Designing a minibinder against the Plastin-3 CH domain

The target is a calponin-homology (CH) domain of human Plastin-3, an actin-bundling protein. Its sequence is: TREERTFRNWMNSLGVNPHVNHLYADLQDALVILQLYERIKVPVDWSKVNKPPYPKLGANMKKLENCNYAVELGKHPAKFSLVGIGGQDLNDGNQTLTLALVWQLMRRYT

The site spans the helices at the beginning and end of this sequence and a neighbouring loop, with a mix of hydrophobic, polar and charged side chains.

Our starting binder has 65 residues and three helices: GKKKRNYSKKEKKELEKELRGIFKSTLKRFKKELKGPKYKKQVKALEQIYKEMDFPKLVEIQLNN

The predicted pose of the binder on its target:
């Protein structure tokens, strides 16, 4: 969609790694979201972040751990409105709840 | 890097209008899907984000990448 393209272009303009090709699917391990936190001056402890390549067994749990960390950072210190949004929602690729977080990141960035 | 096209003031304003419409449509979806007291504070925050969004800056971000 045009909405997806708008947010992909923004994220990619910041040099996130990996490049975002599919807005919701490529956010399911929270790596891009965690990089966006750094762009808005929210420090990320990268030693807590699981990074690819992920193991064939347990990969989704590693991705979910990243998502839980991203939501925690959104609550403290970013102080976003994340009531009813959990790491599982990001890991599931829930479009509405993922985008609610992304809007808050974009607003803080601009 | 990516190819960048020069855009007129008119083209930039048209893109800005398009972006405002995309965000307005998304806000409508947020309100429809995030109903009830559980989400009231979140929807309010998203409404405020729409009102405060620097759409001209977002246009420049879209065009420079």
């Amino acid at each position: 969609t045009r909405e997806e393209r708008t947010f992909r272009n923004w994220m990619n303009s910041l040099g996130v790694n990996p490049h975002v090709n599919h807005l919701y699917a490529d956010l399911q391990d929270a790596l891009v979201i965690l990089q966006l936190y750094e762009r808005i001056k929210v420090p990320v402890d990268w030693s807590k972040v699981n990074k690819p390549p992920y193991p064939k067994l347990g990969a989704n749990m590693k991705k979910l751990e990243n998502c839980n960390y991203a939501v925690e950072l959104g609550k403290h210190p970013a102080k976003f409105s994340l009531v009813g949004i959990g790491g599982q929602d990001l890991n599931d690729g829930n479009q509405t709840l993922t985008l609610a977080l992304v809007w808050q990141l974009m607003r803080r960035y601009t | 890097g990516k190819k960048k096209r020069n855009y007129s003031k008119k083209e930039k304003k048209e893109l800005e209008k398009e972006l405002r419409g995309i965000f307005k449509s998304t806000l409508k979806r947020f309100k429809k899907e995030l109903k009830g007291p559980k989400y009231k504070k979140q929807v309010k925050a998203l409404e405020q984000i729409y009102k405060e969004m620097d759409f001209p800056k977002l246009v420049e971000i879209q065009l420079n990448n």

All the structures and binding effects we discuss are computed predictions, and none has been measured. Each design edits the binder and is compared with the running best, which at first is the starting sequence.

1. If L27→I were made, would you call the result a stronger or weaker binder? Weaker, by prediction. In the binder's first helix, L27 only grazes the target's W103, while isoleucine rests against it. Elsewhere, though, the binder's F23 loses the target's M106, among other shifts. A side chain branched close to the backbone may suit this helix less well, but the contacts give no clear explanation. We keep the starting design.

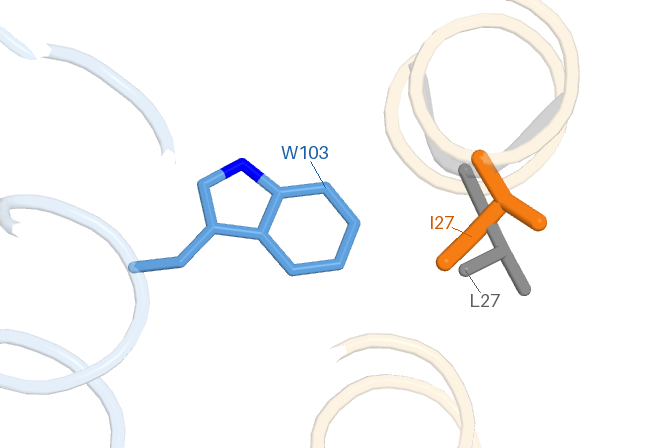
L27→I beside the target's W103, with the old side chain gray, the new one orange and the target blue. Throughout, dashed lines are the polar contacts of just the one model drawn; the text counts only contacts that most of the models share.

2. Should L19→Q/K38→I be avoided? Yes, predicted binding drops. In the first helix, glutamine keeps leucine's contact with the target's T6 and adds a hydrogen bond to it. Position 38, in the second helix, stays at the fringe of the target's V83 and G84. The new bond may not repay the cost of taking a polar group out of water, although we cannot separate the two edits. Neither is kept.

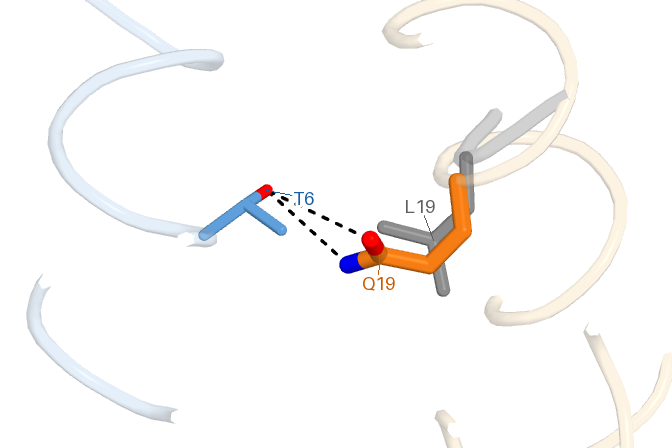
L19→Q beside the target's T6.

3. How would you describe the impact of F30→I on binding? Negative, the prediction says. From the first helix, the phenylalanine ring reaches the target's T96, L99, A100 and W103, whereas isoleucine reaches only T96. The smaller side chain probably leaves this largely hydrophobic patch poorly covered, and new contacts elsewhere do not appear to compensate. The binder keeps F30.

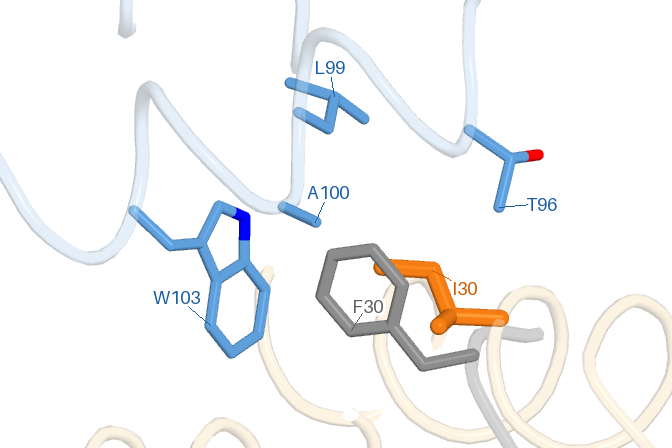
F30→I with the target's T96, L99, A100 and W103.

4. Does I22→R/L34→Y confer improved recognition of the target? No, modelled recognition worsens. In the binder's loop, tyrosine keeps the contact with the target's T96, adds L97 and hydrogen-bonds to N94. In the first helix, however, I22 lay against the target's R2 and E3, and arginine meets T1 instead. The salt bridge from the binder's R29 to E3 also disappears. These losses may outweigh the loop's gains, and we leave both edits behind.

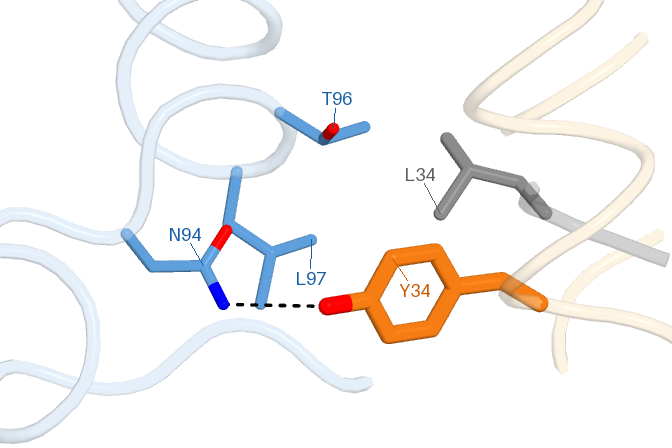
L34→Y with the target's N94, T96 and L97.

5. How would F23→L change the interaction with the target? It is predicted to make little difference. At this first-helix position, leucine still meets the target's F7 and W103, though it no longer reaches M106. A medium-sized hydrophobic side chain seems able to do most of the ring's work here. The starting design remains the running best.

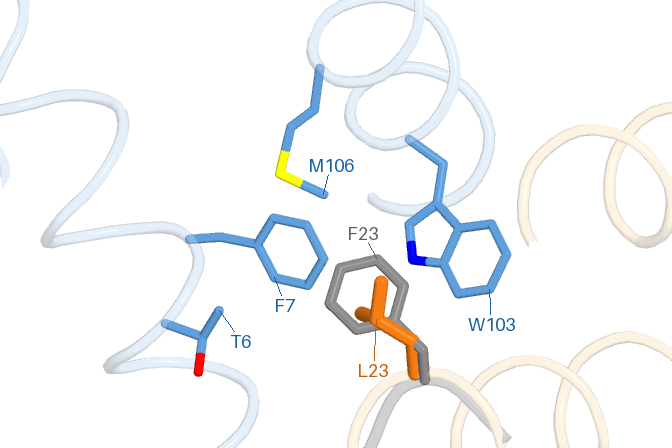
F23→L among the target's T6, F7, W103 and M106.

6. Which better describes I49→D/M53→F: a stronger binder than the running best, or a weaker one? A stronger binder, as computed. In the loop after the second helix, methionine touched only the target's M106, while phenylalanine spans W103, M106 and R107. Aspartate at 49 keeps the target's W103 and R107 but gives up Q104. An aromatic ring suits that broad surface, and a negative charge may suit the nearby arginine, so either edit could contribute. Both enter the running best.

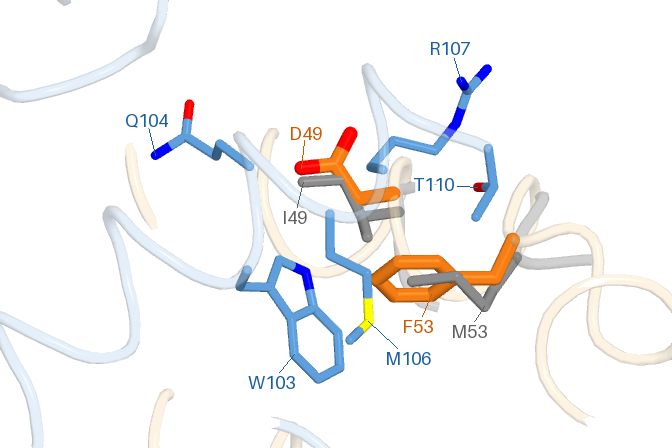
I49→D/M53→F with the target's W103, Q104, M106, R107 and T110.

7. With R29→Y/L34→M/K38→F, would you expect a stronger or weaker binder? Neither; predicted binding is comparable to before. Position 29, in the first helix, trades its salt bridge with the target's E3 for hydrogen bonds to T96. Methionine at 34 touches T96 as leucine did, and phenylalanine at 38 settles onto the target's V83 and G84. The binder's E18 also loses its salt bridge to the target's R2. Gains and losses plausibly cancel, and none of these edits is kept.

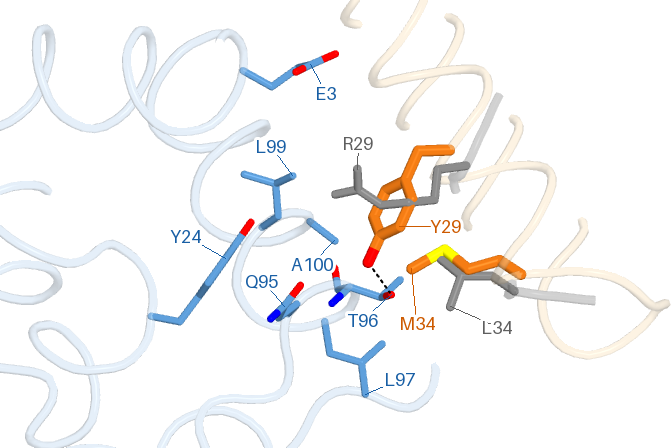
R29→Y/L34→M with target residues including E3, T96 and L97.

8. Should we avoid F23→S/F53→M? Yes, predicted binding falls sharply. The binder's F23 lay against the target's T6, F7, W103 and M106, and serine retains only W103. Methionine at 53 still reaches the same target residues as the ring it replaces. That points toward a poorly filled hydrophobic space at 23, though undoing the earlier change at 53 may also cost something. The running best stands.

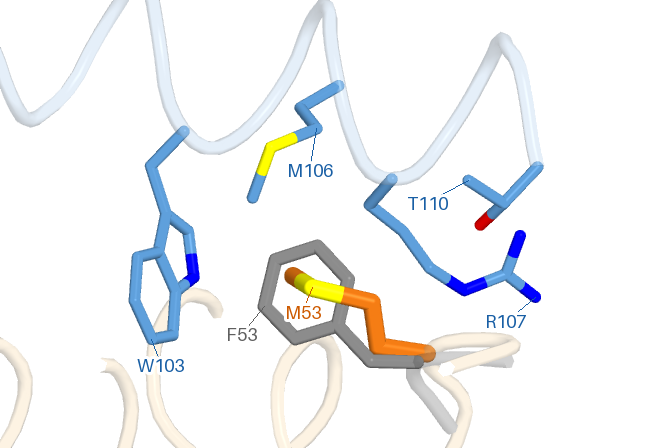
F53→M with the target's W103, M106, R107 and T110.

9. What impact would F23→L/E33→K/V59→A have on binding? A positive one, by prediction. Leucine holds the target's F7, W103 and M106 while letting go of T6. Lysine, at the end of the first helix, touches the target's T96 without glutamate's hydrogen bond. Position 59, in the third helix, has no lasting target contact before or after. These contacts do not explain the gain, and F23→L alone was neutral in the starting design. All three edits go forward together.

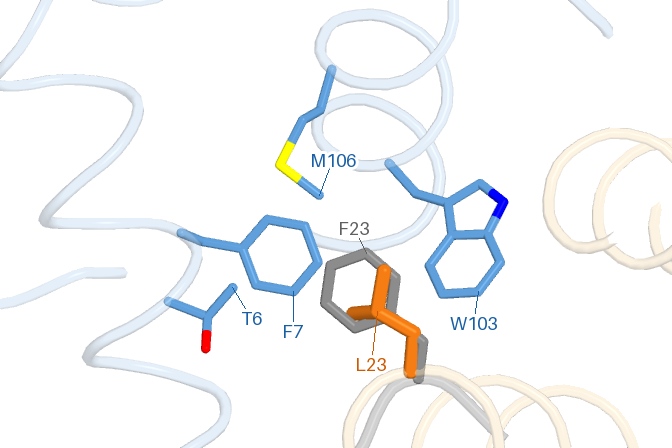
F23→L beside the target's T6, F7, W103 and M106.

10. Does I22→S/L46→M improve recognition of the target? No, computed recognition is far worse. Serine hydrogen-bonds to the target's T6 and the backbone of R2, but loses isoleucine's contact with E3, and the binder's T26 lets go of E3 too. In the second helix, methionine keeps the target's A100 and W103 but loses Q104 and a backbone hydrogen bond to W103. New polar contacts seem a poor exchange for the original fit, though either edit could be responsible. Both are dropped.

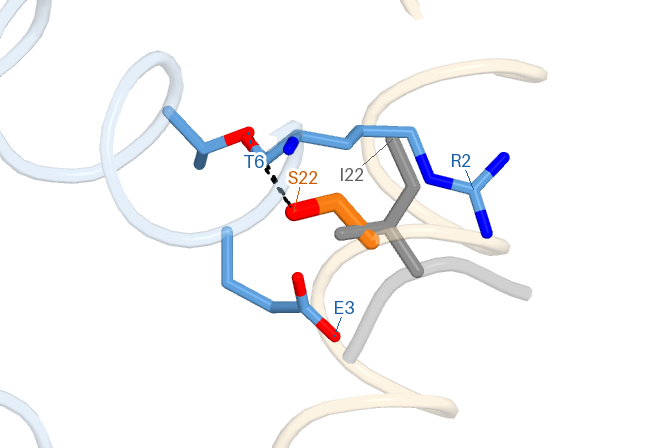
I22→S with the target's R2, E3 and T6.

11. How would Y39→H alter the interaction? It likely wouldn't, according to the prediction. In this comparison, both tyrosine and histidine merely skim the target's V83 and G84 from the binder's second helix. A side chain at the rim presumably has little to gain or lose from a change of ring. We keep Y39.

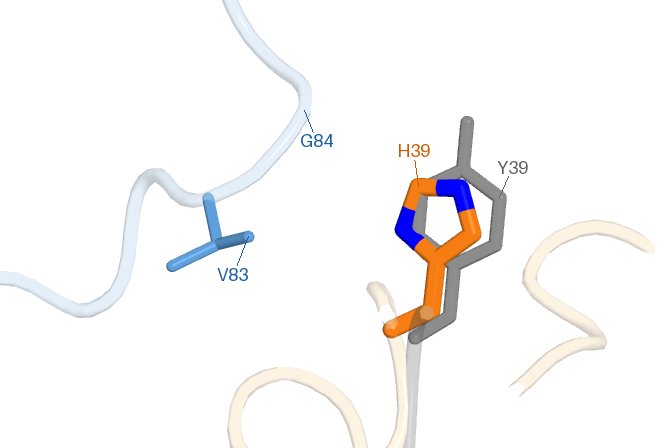
Y39→H near the target's V83 and G84.

12. Is the Q42→L variant a stronger binder than the running best, or a weaker one? A stronger one, as modelled. From the second helix, glutamine hydrogen-bonded to the target's loop at S81, L82 and V83. Leucine cannot make those side-chain bonds, but it bonds to S81 through its own backbone and nestles against the target's S81, I85 and A100. Covering this nonpolar surface is apparently worth more than glutamine's polar network. This edit stands alone, so it earns the credit, and it joins the running best.

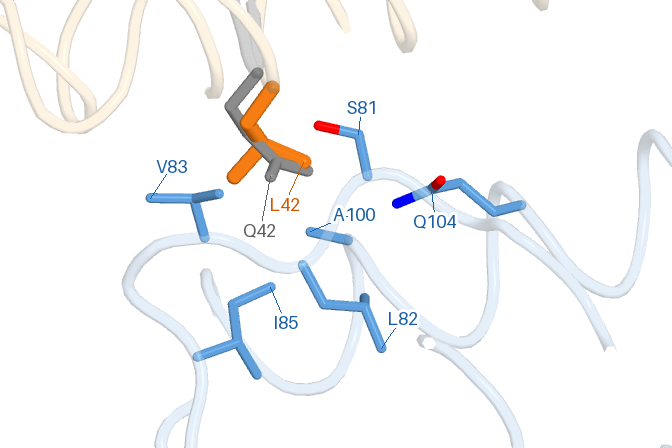
Q42→L among the target's S81, L82, V83, I85, A100 and Q104.

13. If we made Y39→E/I61→L, would you call the result stronger or weaker? Neither; it is predicted to bind about as before. Glutamate gives up the contact that tyrosine now makes with the target's G84. In the third helix, position 61 shifts from the target's W10 to Y109, while the binder's L58 picks up W10. That handover may keep the hydrophobic surface similarly covered. Neither edit is adopted.

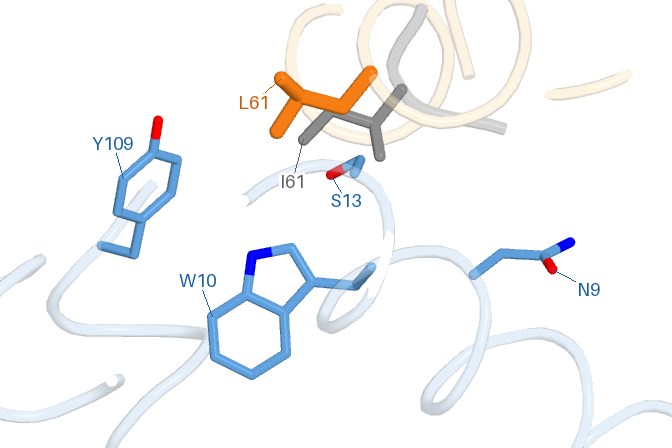
I61→L with the target's N9, W10, S13 and Y109.

14. Is K41→T/F53→V/N65→L a combination to avoid? Yes, binding is expected to drop. Valine at 53 holds only the target's M106, losing W103 and R107. At the binder's tip, leucine still touches the target's N9 and S13 but lacks asparagine's hydrogen bonds to N9. Position 41, in the second helix, hardly meets the target's S81 either way. Lost coverage and lost hydrogen bonds are both plausible causes, and the running best is unchanged.

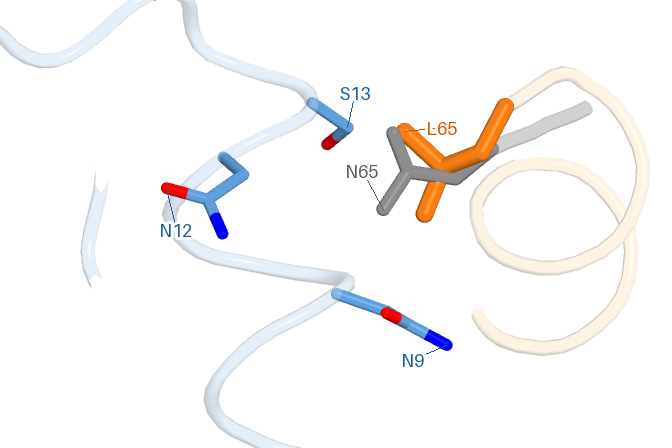
N65→L beside the target's N9, N12 and S13.

15. How would you describe the effect of R29→N/F53→W on binding? Negligible, as far as the prediction goes. Tryptophan keeps the target's W103, M106 and R107 and extends to T110, forming a hydrogen bond there. The shorter, uncharged asparagine loses the salt bridge to the target's E3. Position 53 seems to have room for a larger ring, but we cannot tell whether these edits offset each other or are each neutral. We carry neither forward.

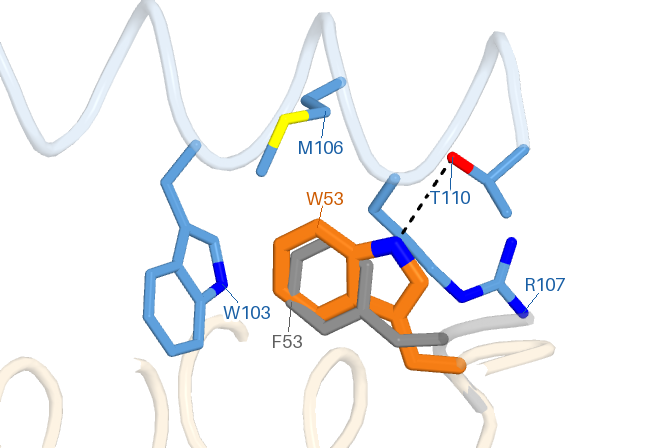
F53→W with the target's W103, M106, R107 and T110.

16. Does E52→D/F53→D give better recognition of the target? No, predicted recognition worsens greatly. Shortening the acid at 52, at the end of the second helix, breaks its salt bridge with the target's R107. Aspartate at 53 touches R107 and hydrogen-bonds to the target's T110, but abandons W103 and M106. The likely lesson is that a charge must reach its partner, and that a small acid is a poor cover for hydrophobic surface. Both edits are discarded.

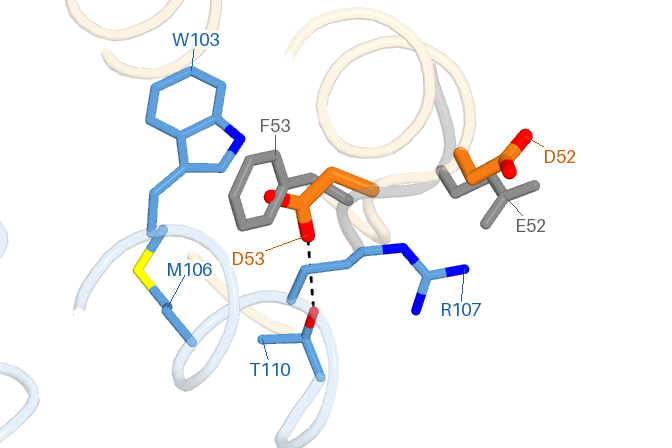
E52→D/F53→D with the target's W103, M106, R107 and T110.

17. What would F30→I/Q62→E do to the interaction? It is predicted to weaken it. Isoleucine again loses the target's L99, A100 and W103. In the third helix, glutamine hydrogen-bonded to the target's N9 and the backbone of T6, whereas glutamate scarcely engages them, perhaps because it lacks the amide's hydrogen donor. Since F30→I was unfavorable alone, we cannot say how much Q62→E matters. We keep neither.

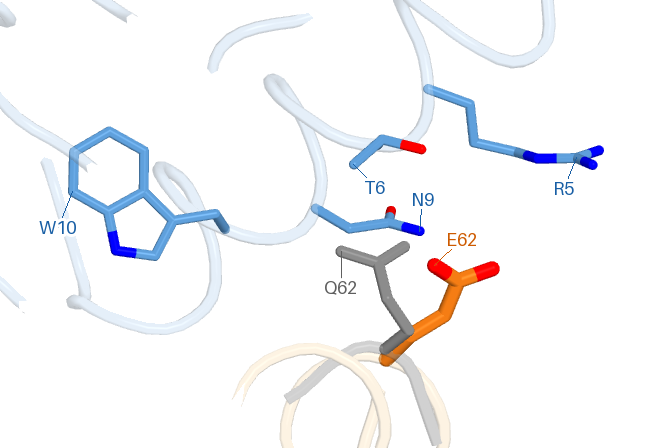
Q62→E near the target's R5, T6, N9 and W10.

18. Which describes Y39→H/K51→P better: stronger than the running best, or weaker? Neither; its computed binding is equivalent. Histidine meets the target's G84 as tyrosine did, and position 51 makes no sustained target contact in either form. Proline usually disturbs a helix, but it may be tolerated this near the end of the binder's second one. Neither edit is taken up.

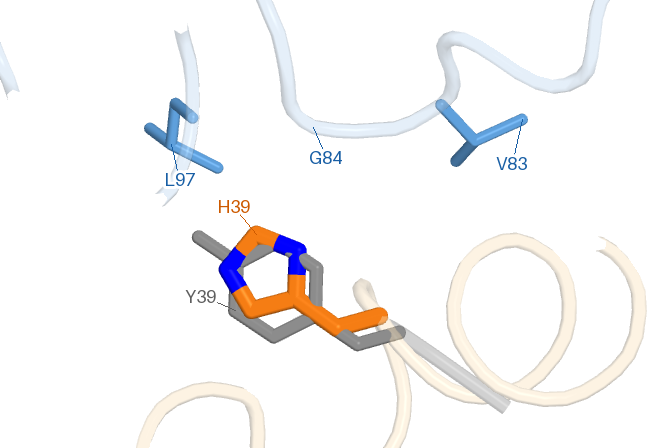
Y39→H with the target's V83, G84 and L97.

The overall best is design 12, which carries F23→L/E33→K/Q42→L/I49→D/M53→F/V59→A. It is predicted to bind far better than the start, and its interface is modelled with confidence. Its sequence is: GKKKRNYSKKEKKELEKELRGILKSTLKRFKKKLKGPKYKKLVKALEQDYKEFDFPKLAEIQLNN

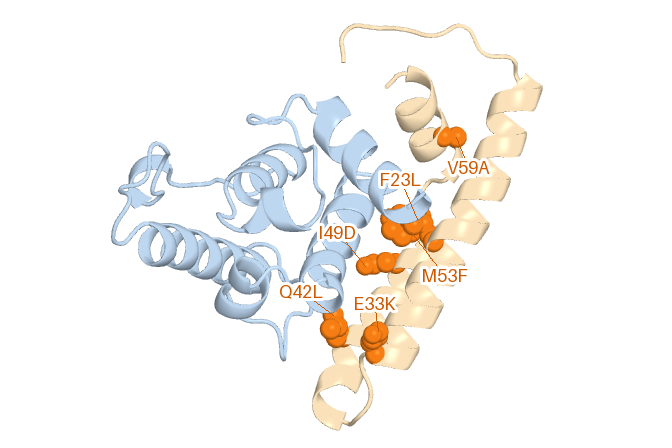
The whole final complex, with the target pale blue, the binder pale orange and the side chains that differ from the start as orange spheres.

So what does this target want from a binder? The predictions favor hydrophobic coverage around the target's W103, supplied by binder positions 23, 30, 46 and 53. Position 30 does better with phenylalanine than isoleucine, while 23 accepts phenylalanine or leucine. At 42, leucine reaching the target's I85 and A100 is preferred to a hydrogen-bonding glutamine. An aromatic ring appears to suit 53, as do isoleucine at 22 and leucine at 46, though these positions were changed only alongside others.

Around that core, the favored design keeps salt bridges from its E18, R29 and E52 to the target's R2, E3 and R107, respectively, although designs lacking the R29 bridge can fare about as well. It also places its D49 against the target's R107, and its Q62 and N65 amides at the target's N9. Binder position 39, on the rim, tolerates varied side chains.

The predictions disfavor designs that put small or polar residues at binder positions 22, 23 or 53, or that replace the ring at 30 with isoleucine. Above all, they argue against giving up hydrophobic coverage for the sake of an extra hydrogen bond.